# Fitting a minibinder to an HNH nuclease domain

The binder covers a patch of strands, loops and a little helix on a bacterial HNH nuclease domain-containing protein, where hydrophobic side chains lie among arginines. Nothing here has been made or tested in a laboratory; structures and binding effects alike are predictions.

Target sequence: MSASKRRRVLDIIATDNTFERTDFRGREVWLGKCLHCNAHLMVDLNGDPISRATIEHIIPRTHGGTDALENLGLACARCNQGKGSRHDPRYNKDARAQELVARLQARRRERWRIPEAPDSED

Starting sequence of the 91-residue minibinder: QEPLTEEERIEEIEEIFGYFFGFDEDESEELREDVRAGFSPEEFVEKYVEGEDSEDIREFINFINLFRDELPDKEFFEKMVEVLEELLKKR

Every mutation is in the binder. Each mutant is built from, and compared with, the baseline, meaning the best design so far.

## Phenylalanine 21 to isoleucine, leucine 66 to glutamate, glutamate 70 to aspartate

Problem: Phe21 and Glu70 make backbone hydrogen bonds with target Arg78 and Arg25, respectively, and Leu66 rests on target Arg27 and Ile50. What verdict would you give these mutations for predicted binding?

Solution: Unfavourable; predicted binding goes down, and the mutant cannot be placed reliably. A charge beside target Ile50 may be costly, but no mutation can be singled out.

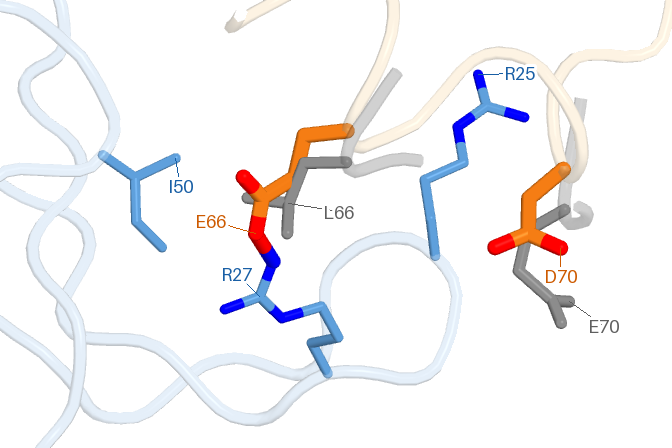
Leucine 66 to glutamate and glutamate 70 to aspartate near target Arg25, Arg27 and Ile50, with old side chains gray, new ones orange and target residues blue. Each close-up shows one of several predicted models, with close polar atoms joined by dashes; the text follows the consensus of the predictions, so the two can differ.

## Tyrosine 19 to alanine, phenylalanine 23 to leucine, aspartate 56 to glutamate

Problem: Tyr19 nestles against target Phe24, Leu31, His40 and Met42, Phe23 grazes target Arg78, and Asp56 forms a salt bridge with target Arg52. Put simply, what happens to predicted affinity?

Solution: It is reduced, and no dependable binding arrangement emerges. Losing the tyrosine ring is a plausible cause, though the other mutations may contribute.

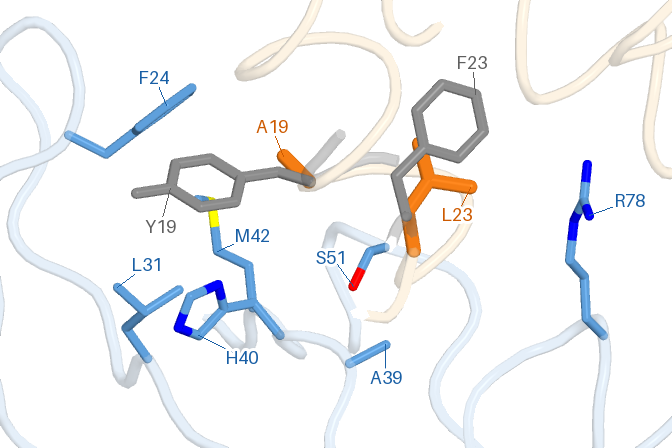
Tyrosine 19 to alanine and phenylalanine 23 to leucine, with target Phe24, Leu31, His40, Met42 and Arg78.

## Aspartate 24 to alanine, leucine 31 to isoleucine, asparagine 62 to aspartate

Problem: None of these binder residues touches the target consistently. What do the mutations do to predicted affinity?

Solution: Nothing meaningful; it holds steady. The replacements also stay clear of the target, which probably explains the tolerance, although binder Leu71 now meets target Arg25.

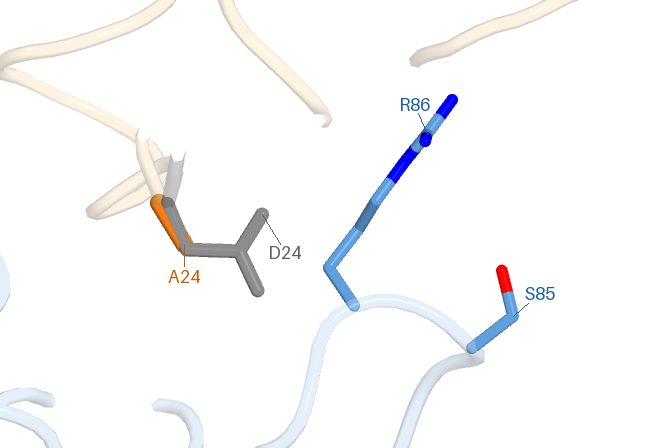
Aspartate 24 to alanine, with target Ser85 and Arg86.

## Glutamate 27 to leucine

Problem: Glu27, in the second helix, forms a salt bridge with target Arg78. What is your verdict on predicted binding?

Solution: Neutral; predicted binding is flat. Leucine only brushes that arginine, so the bridge seems dispensable, perhaps because water competes for both charges.

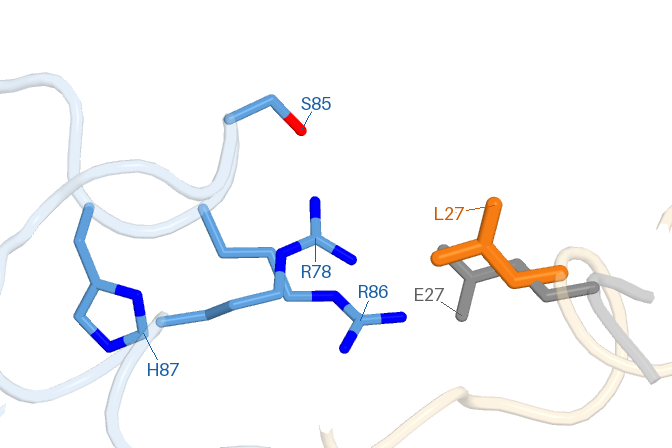
Glutamate 27 to leucine, with target Arg78, Ser85, Arg86 and His87.

## Glycine 22 to phenylalanine

Problem: Gly22, in a loop, lightly touches target Ala39 and Arg78. In plain terms, what does this mutation do to predicted affinity?

Solution: It leaves it about the same. Phenylalanine reaches target Ala39, Leu41, Ser51, Arg52, Cys76 and Arg78, making a backbone hydrogen bond with the last. The extra contact brings no clear reward, and the baseline remains the starting design.

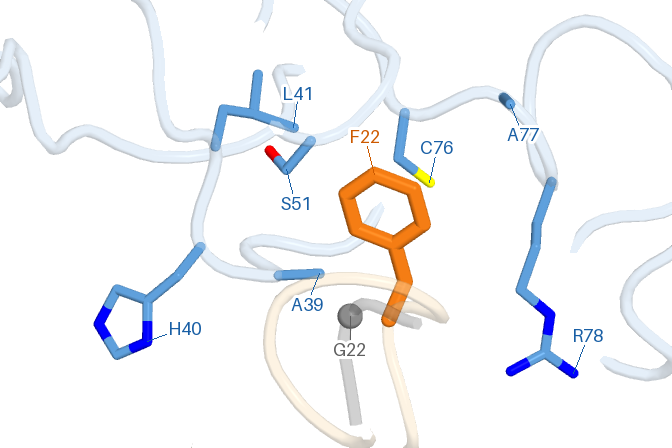
Glycine 22 to phenylalanine, with target Ala39, Leu41, Ser51, Cys76 and Arg78.

## Glutamate 59 to isoleucine

Problem: Glu59, in the fourth helix, skims target Arg52. What does the mutation do to predicted affinity?

Solution: Very little. Isoleucine grazes target Ile50 and Arg52, probably too lightly to bury much hydrophobic surface.

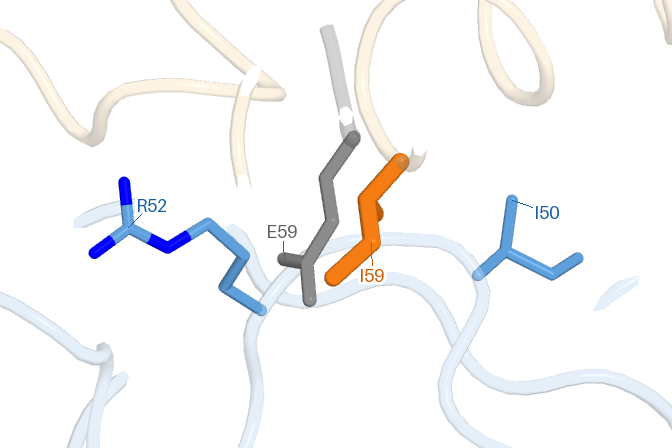
Glutamate 59 to isoleucine, with target Ile50 and Arg52.

## Glutamate 50 to serine

Problem: Binder Glu50 sits in a loop, without lasting target contact. What verdict does this mutation earn?

Solution: Neutral; predicted binding is flat. Serine makes no contact either, suggesting that this charge matters little.

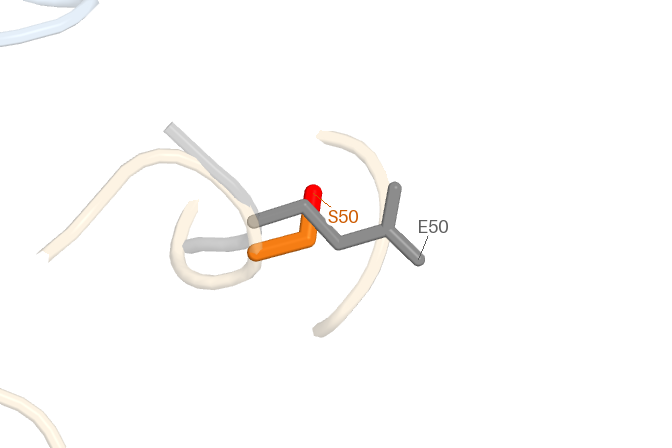
Glutamate 50 to serine, with no target residue close enough to draw.

## Tyrosine 19 to glutamine

Problem: Tyr19, in the first helix, lies against target Phe24, Leu31, His40 and Met42. Simply put, what happens to predicted affinity?

Solution: It is reduced, and the binder's placement becomes uncertain. Like alanine earlier, glutamine lacks the broad ring that this largely hydrophobic patch appears to need.

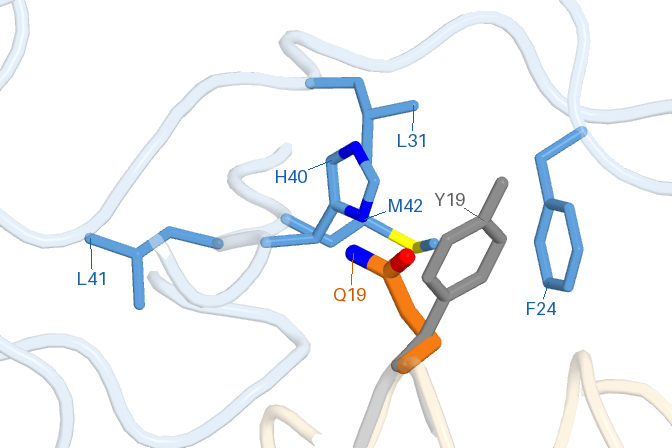
Tyrosine 19 to glutamine, laid onto the baseline's pose, with target Phe24, Leu31, His40 and Met42.

## Phenylalanine 67 to tryptophan

Problem: Phe67, in the fourth helix, presses against target Phe24, Arg25, Arg27, Met42 and Ile50. What does the mutation do to predicted affinity?

Solution: It lowers it, leaving no trustworthy model of the complex. Tryptophan is aromatic too, but its larger ring may not fit a space that suits phenylalanine.

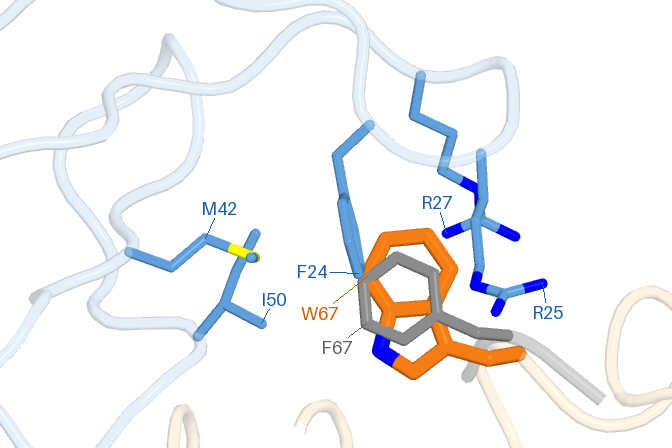
Phenylalanine 67 to tryptophan, with target Phe24, Arg25, Arg27, Met42 and Ile50.

## Glutamate 70 to glycine

Problem: Glu70, ending the fourth helix, leans on target Arg25 and makes a backbone hydrogen bond with it. What is your verdict?

Solution: Favourable; predicted binding goes up, and this mutant becomes the baseline. Glycine scarcely meets target Arg25, while binder Leu71 settles against it. Glycine allows unusual backbone angles, which may help the helix end comfortably.

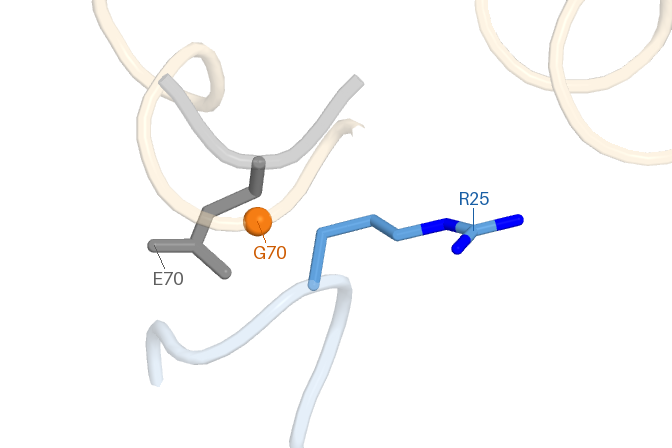
Glutamate 70 to glycine, with target Arg25.

## Glycine 70 to serine

Problem: Gly70 has only glancing contact with target Arg25. In plain terms, what does this mutation do to predicted affinity?

Solution: It reduces it, even though serine touches target Arg25 and hydrogen-bonds to its backbone. Both serine and glutamate make more contact than glycine yet fare worse, suggesting that backbone freedom matters more here.

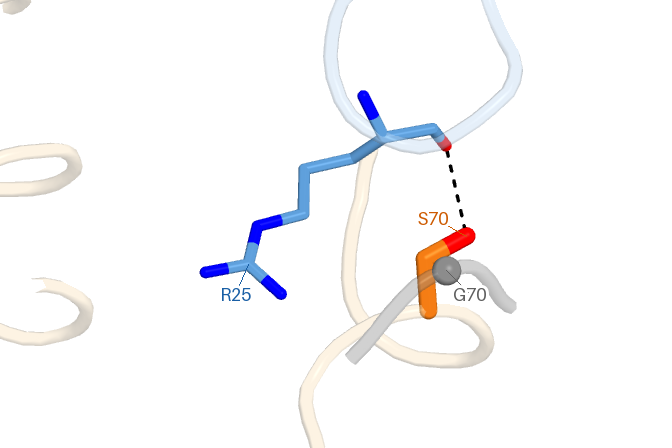
Glycine 70 to serine, with target Arg25.

## Glutamate 12 to aspartate, glutamate 15 to proline, phenylalanine 67 to methionine

Problem: Glu12 grazes target Arg25, while Glu15 forms a salt bridge with it and touches target Phe24. Phe67 fits among target Phe24, Arg25, Arg27, Val29, Met42 and Ile50. What do the mutations do to predicted affinity?

Solution: They lower it sharply, and no reliable placement remains. Proline removes a charge and may distort the first helix, while methionine lacks a flat ring; their effects cannot be separated.

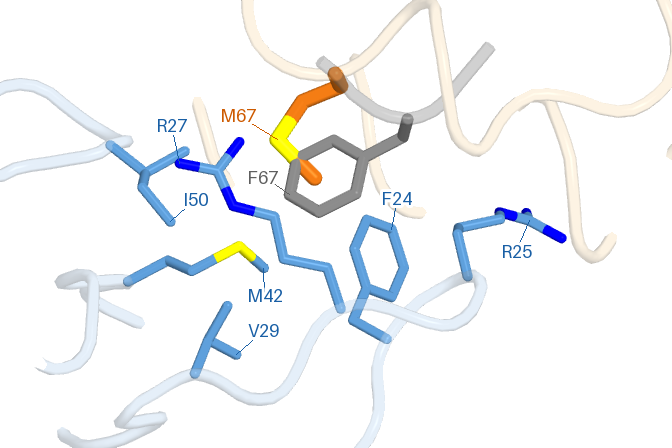
Phenylalanine 67 to methionine, with target Phe24, Arg25, Arg27, Val29, Met42 and Ile50.

## Glutamate 15 to asparagine

Problem: Glu15 lies on target Phe24 and pairs with the charge of target Arg25. What verdict would you give?

Solution: Strongly unfavourable; predicted binding drops steeply, and the binder's position is unresolved. Asparagine is shorter, uncharged and less suited to helices. Like proline, it cannot keep the salt bridge, a likely reason for the loss.

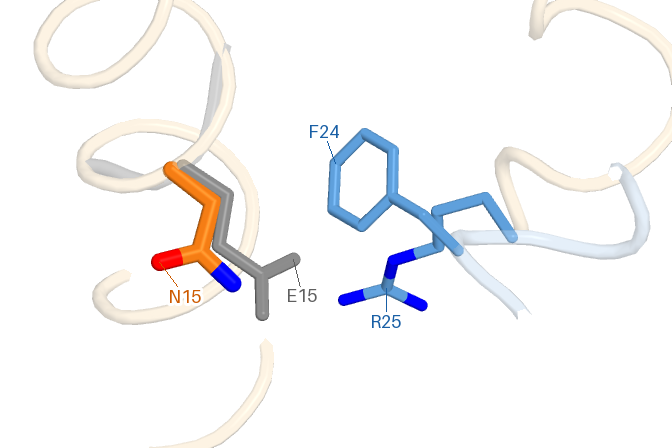
Glutamate 15 to asparagine, laid onto the baseline's pose, with target Phe24 and Arg25.

## Glutamate 12 to isoleucine

Problem: Glu12, in the first helix, just reaches target Arg25. Put simply, what happens to predicted affinity?

Solution: It stays about the same. Isoleucine rests on that arginine while binder Leu71 loses contact with it, so one contact may simply replace another.

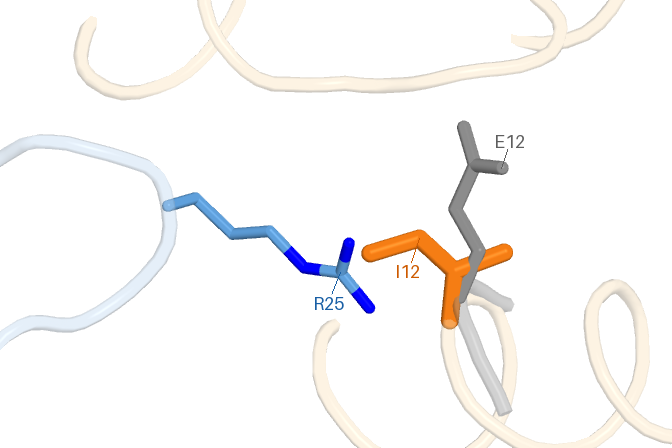
Glutamate 12 to isoleucine, with target Arg25.

## Aspartate 24 to arginine, aspartate 53 to glutamate, proline 72 to arginine

Problem: Among these binder loop residues, Asp24 and Asp53 lack steady target contact, and Pro72 brushes target Arg25. What do the mutations do to predicted affinity?

Solution: They raise it, and all three enter the baseline. Binder Arg24 meets target Cys37, despite approaching the like charge of target Arg78. Binder Glu53 makes no steady contact, binder Arg72 only skims target Arg25, and binder Glu12 gains a salt bridge with that arginine. The new contacts may help, but no single mutation can take the credit.

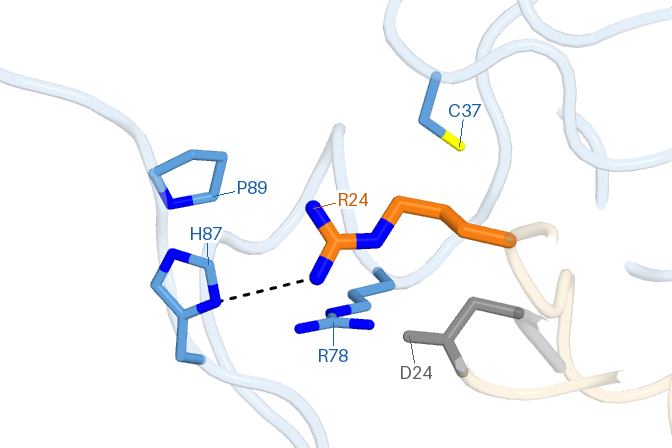
Aspartate 24 to arginine, with target Cys37, Arg78, His87 and Pro89.

## Phenylalanine 44 to leucine

Problem: Phe44, in the third helix, has no lasting target contact. What is your verdict?

Solution: Favourable; predicted binding goes up, and leucine joins the baseline. It makes no steady target contact either, so the interface offers no explanation. Better packing within the binder is one possibility.

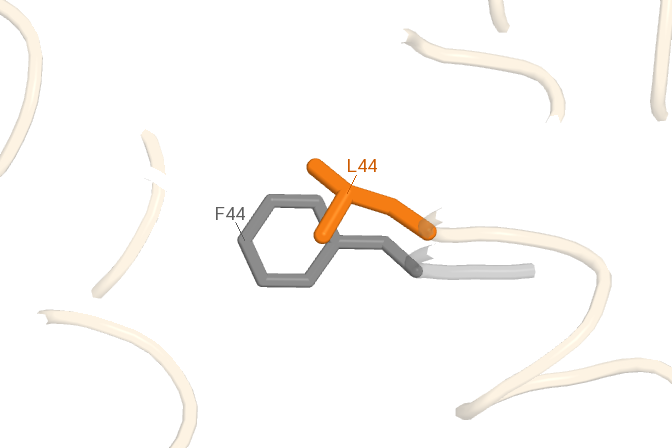
Phenylalanine 44 to leucine, with no target residue close enough to draw.

## Glutamate 12 to asparagine, glycine 70 to serine, leucine 71 to proline

Problem: Target Arg25 forms a salt bridge with Glu12, grazes Gly70 and supports Leu71. In plain terms, what do these mutations do to predicted affinity?

Solution: They reduce it greatly. Asn12 still touches target Arg25 but without a bridge, Ser70 brushes it and Pro71 loses contact. Binder Glu15 also loses its bridge, and binder Leu66 its backbone hydrogen bond with target Arg27. Binder Ile16 and Asp73 newly engage target Arg25, apparently without compensating. Serine is unfavourable alone, but the blame here may be shared.

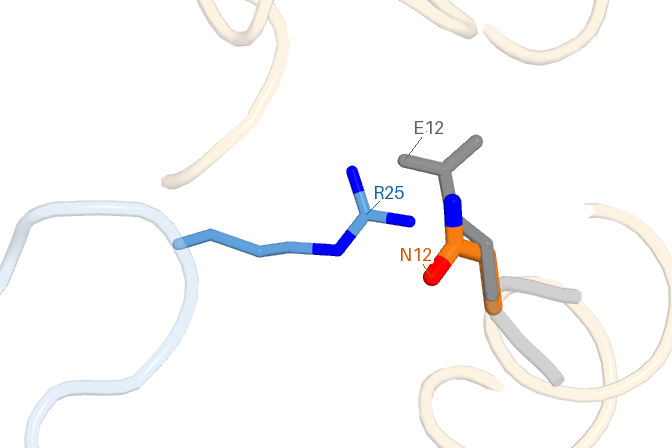
Glutamate 12 to asparagine, with target Arg25.

## Leucine 66 to alanine

Problem: Leu66 lies against target Arg27 and Ile50, making a backbone hydrogen bond with the arginine. What does the mutation do to predicted affinity?

Solution: It lowers it. Alanine keeps only a faint contact with target Arg27. Like glutamate earlier, it probably cannot replace leucine's hydrophobic bulk against target Ile50.

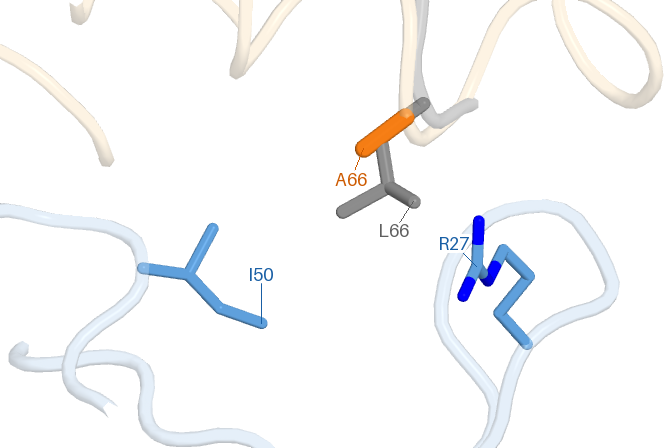
Leucine 66 to alanine, with target Arg27 and Ile50.

## Glycine 22 to alanine

Problem: In the current baseline, Gly22 makes a backbone hydrogen bond with target Arg78. What verdict would you give?

Solution: Neutral; predicted binding is flat. Alanine keeps the bond and adds contact with target Cys76. As with phenylalanine, the side chain seems to be accommodated without benefit.

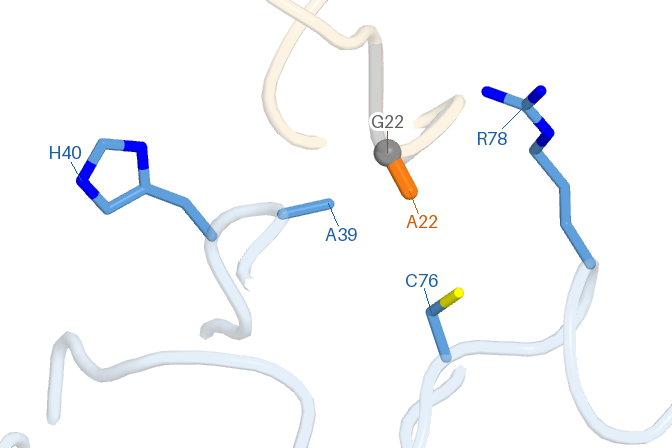
Glycine 22 to alanine, with target Ala39, His40, Cys76 and Arg78.

## What this target wants from a binder

The best design carries aspartate 24 to arginine, phenylalanine 44 to leucine, aspartate 53 to glutamate, glutamate 70 to glycine and proline 72 to arginine. Its predicted binding is far better than the starting design's, and its interface is modelled with confidence.

Final sequence: QEPLTEEERIEEIEEIFGYFFGFREDESEELREDVRAGFSPEELVEKYVEGEESEDIREFINFINLFRDGLRDKEFFEKMVEVLEELLKKR

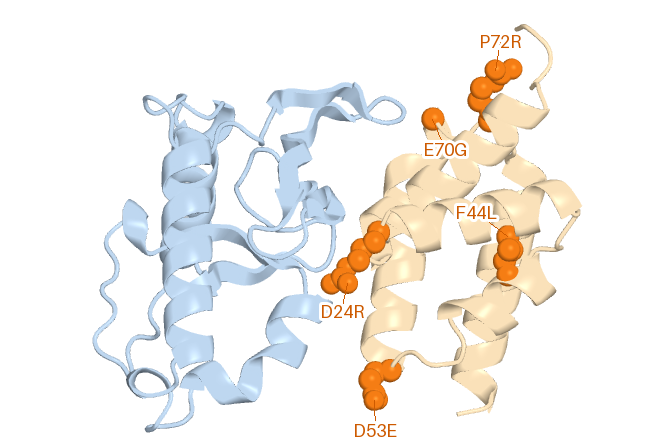
The whole final complex, with the target pale blue, the binder pale orange and side chains that differ from the start as orange spheres.

The predictions favour a closely fitted hydrophobic centre: binder Tyr19 against target Phe24, Leu31, His40 and Met42, with binder Phe67 and Leu66 covering target Arg27 and Ile50. Binder Phe63 adds to this centre, and binder Phe20, Glu52 and Asp56 engage target Arg52, though none is tested alone.

Around target Arg25, they favour the long acidic side chain of binder Glu15, accompanied by Glu12 and Leu71, and glycine at binder position 70. Binder positions 22, 27, 50 and 59 tolerate the replacements tried.

They argue against removing the ring at binder position 19, enlarging it at 67, shrinking Leu66 or giving up Glu15. Extra contacts alone do not ensure better predicted binding.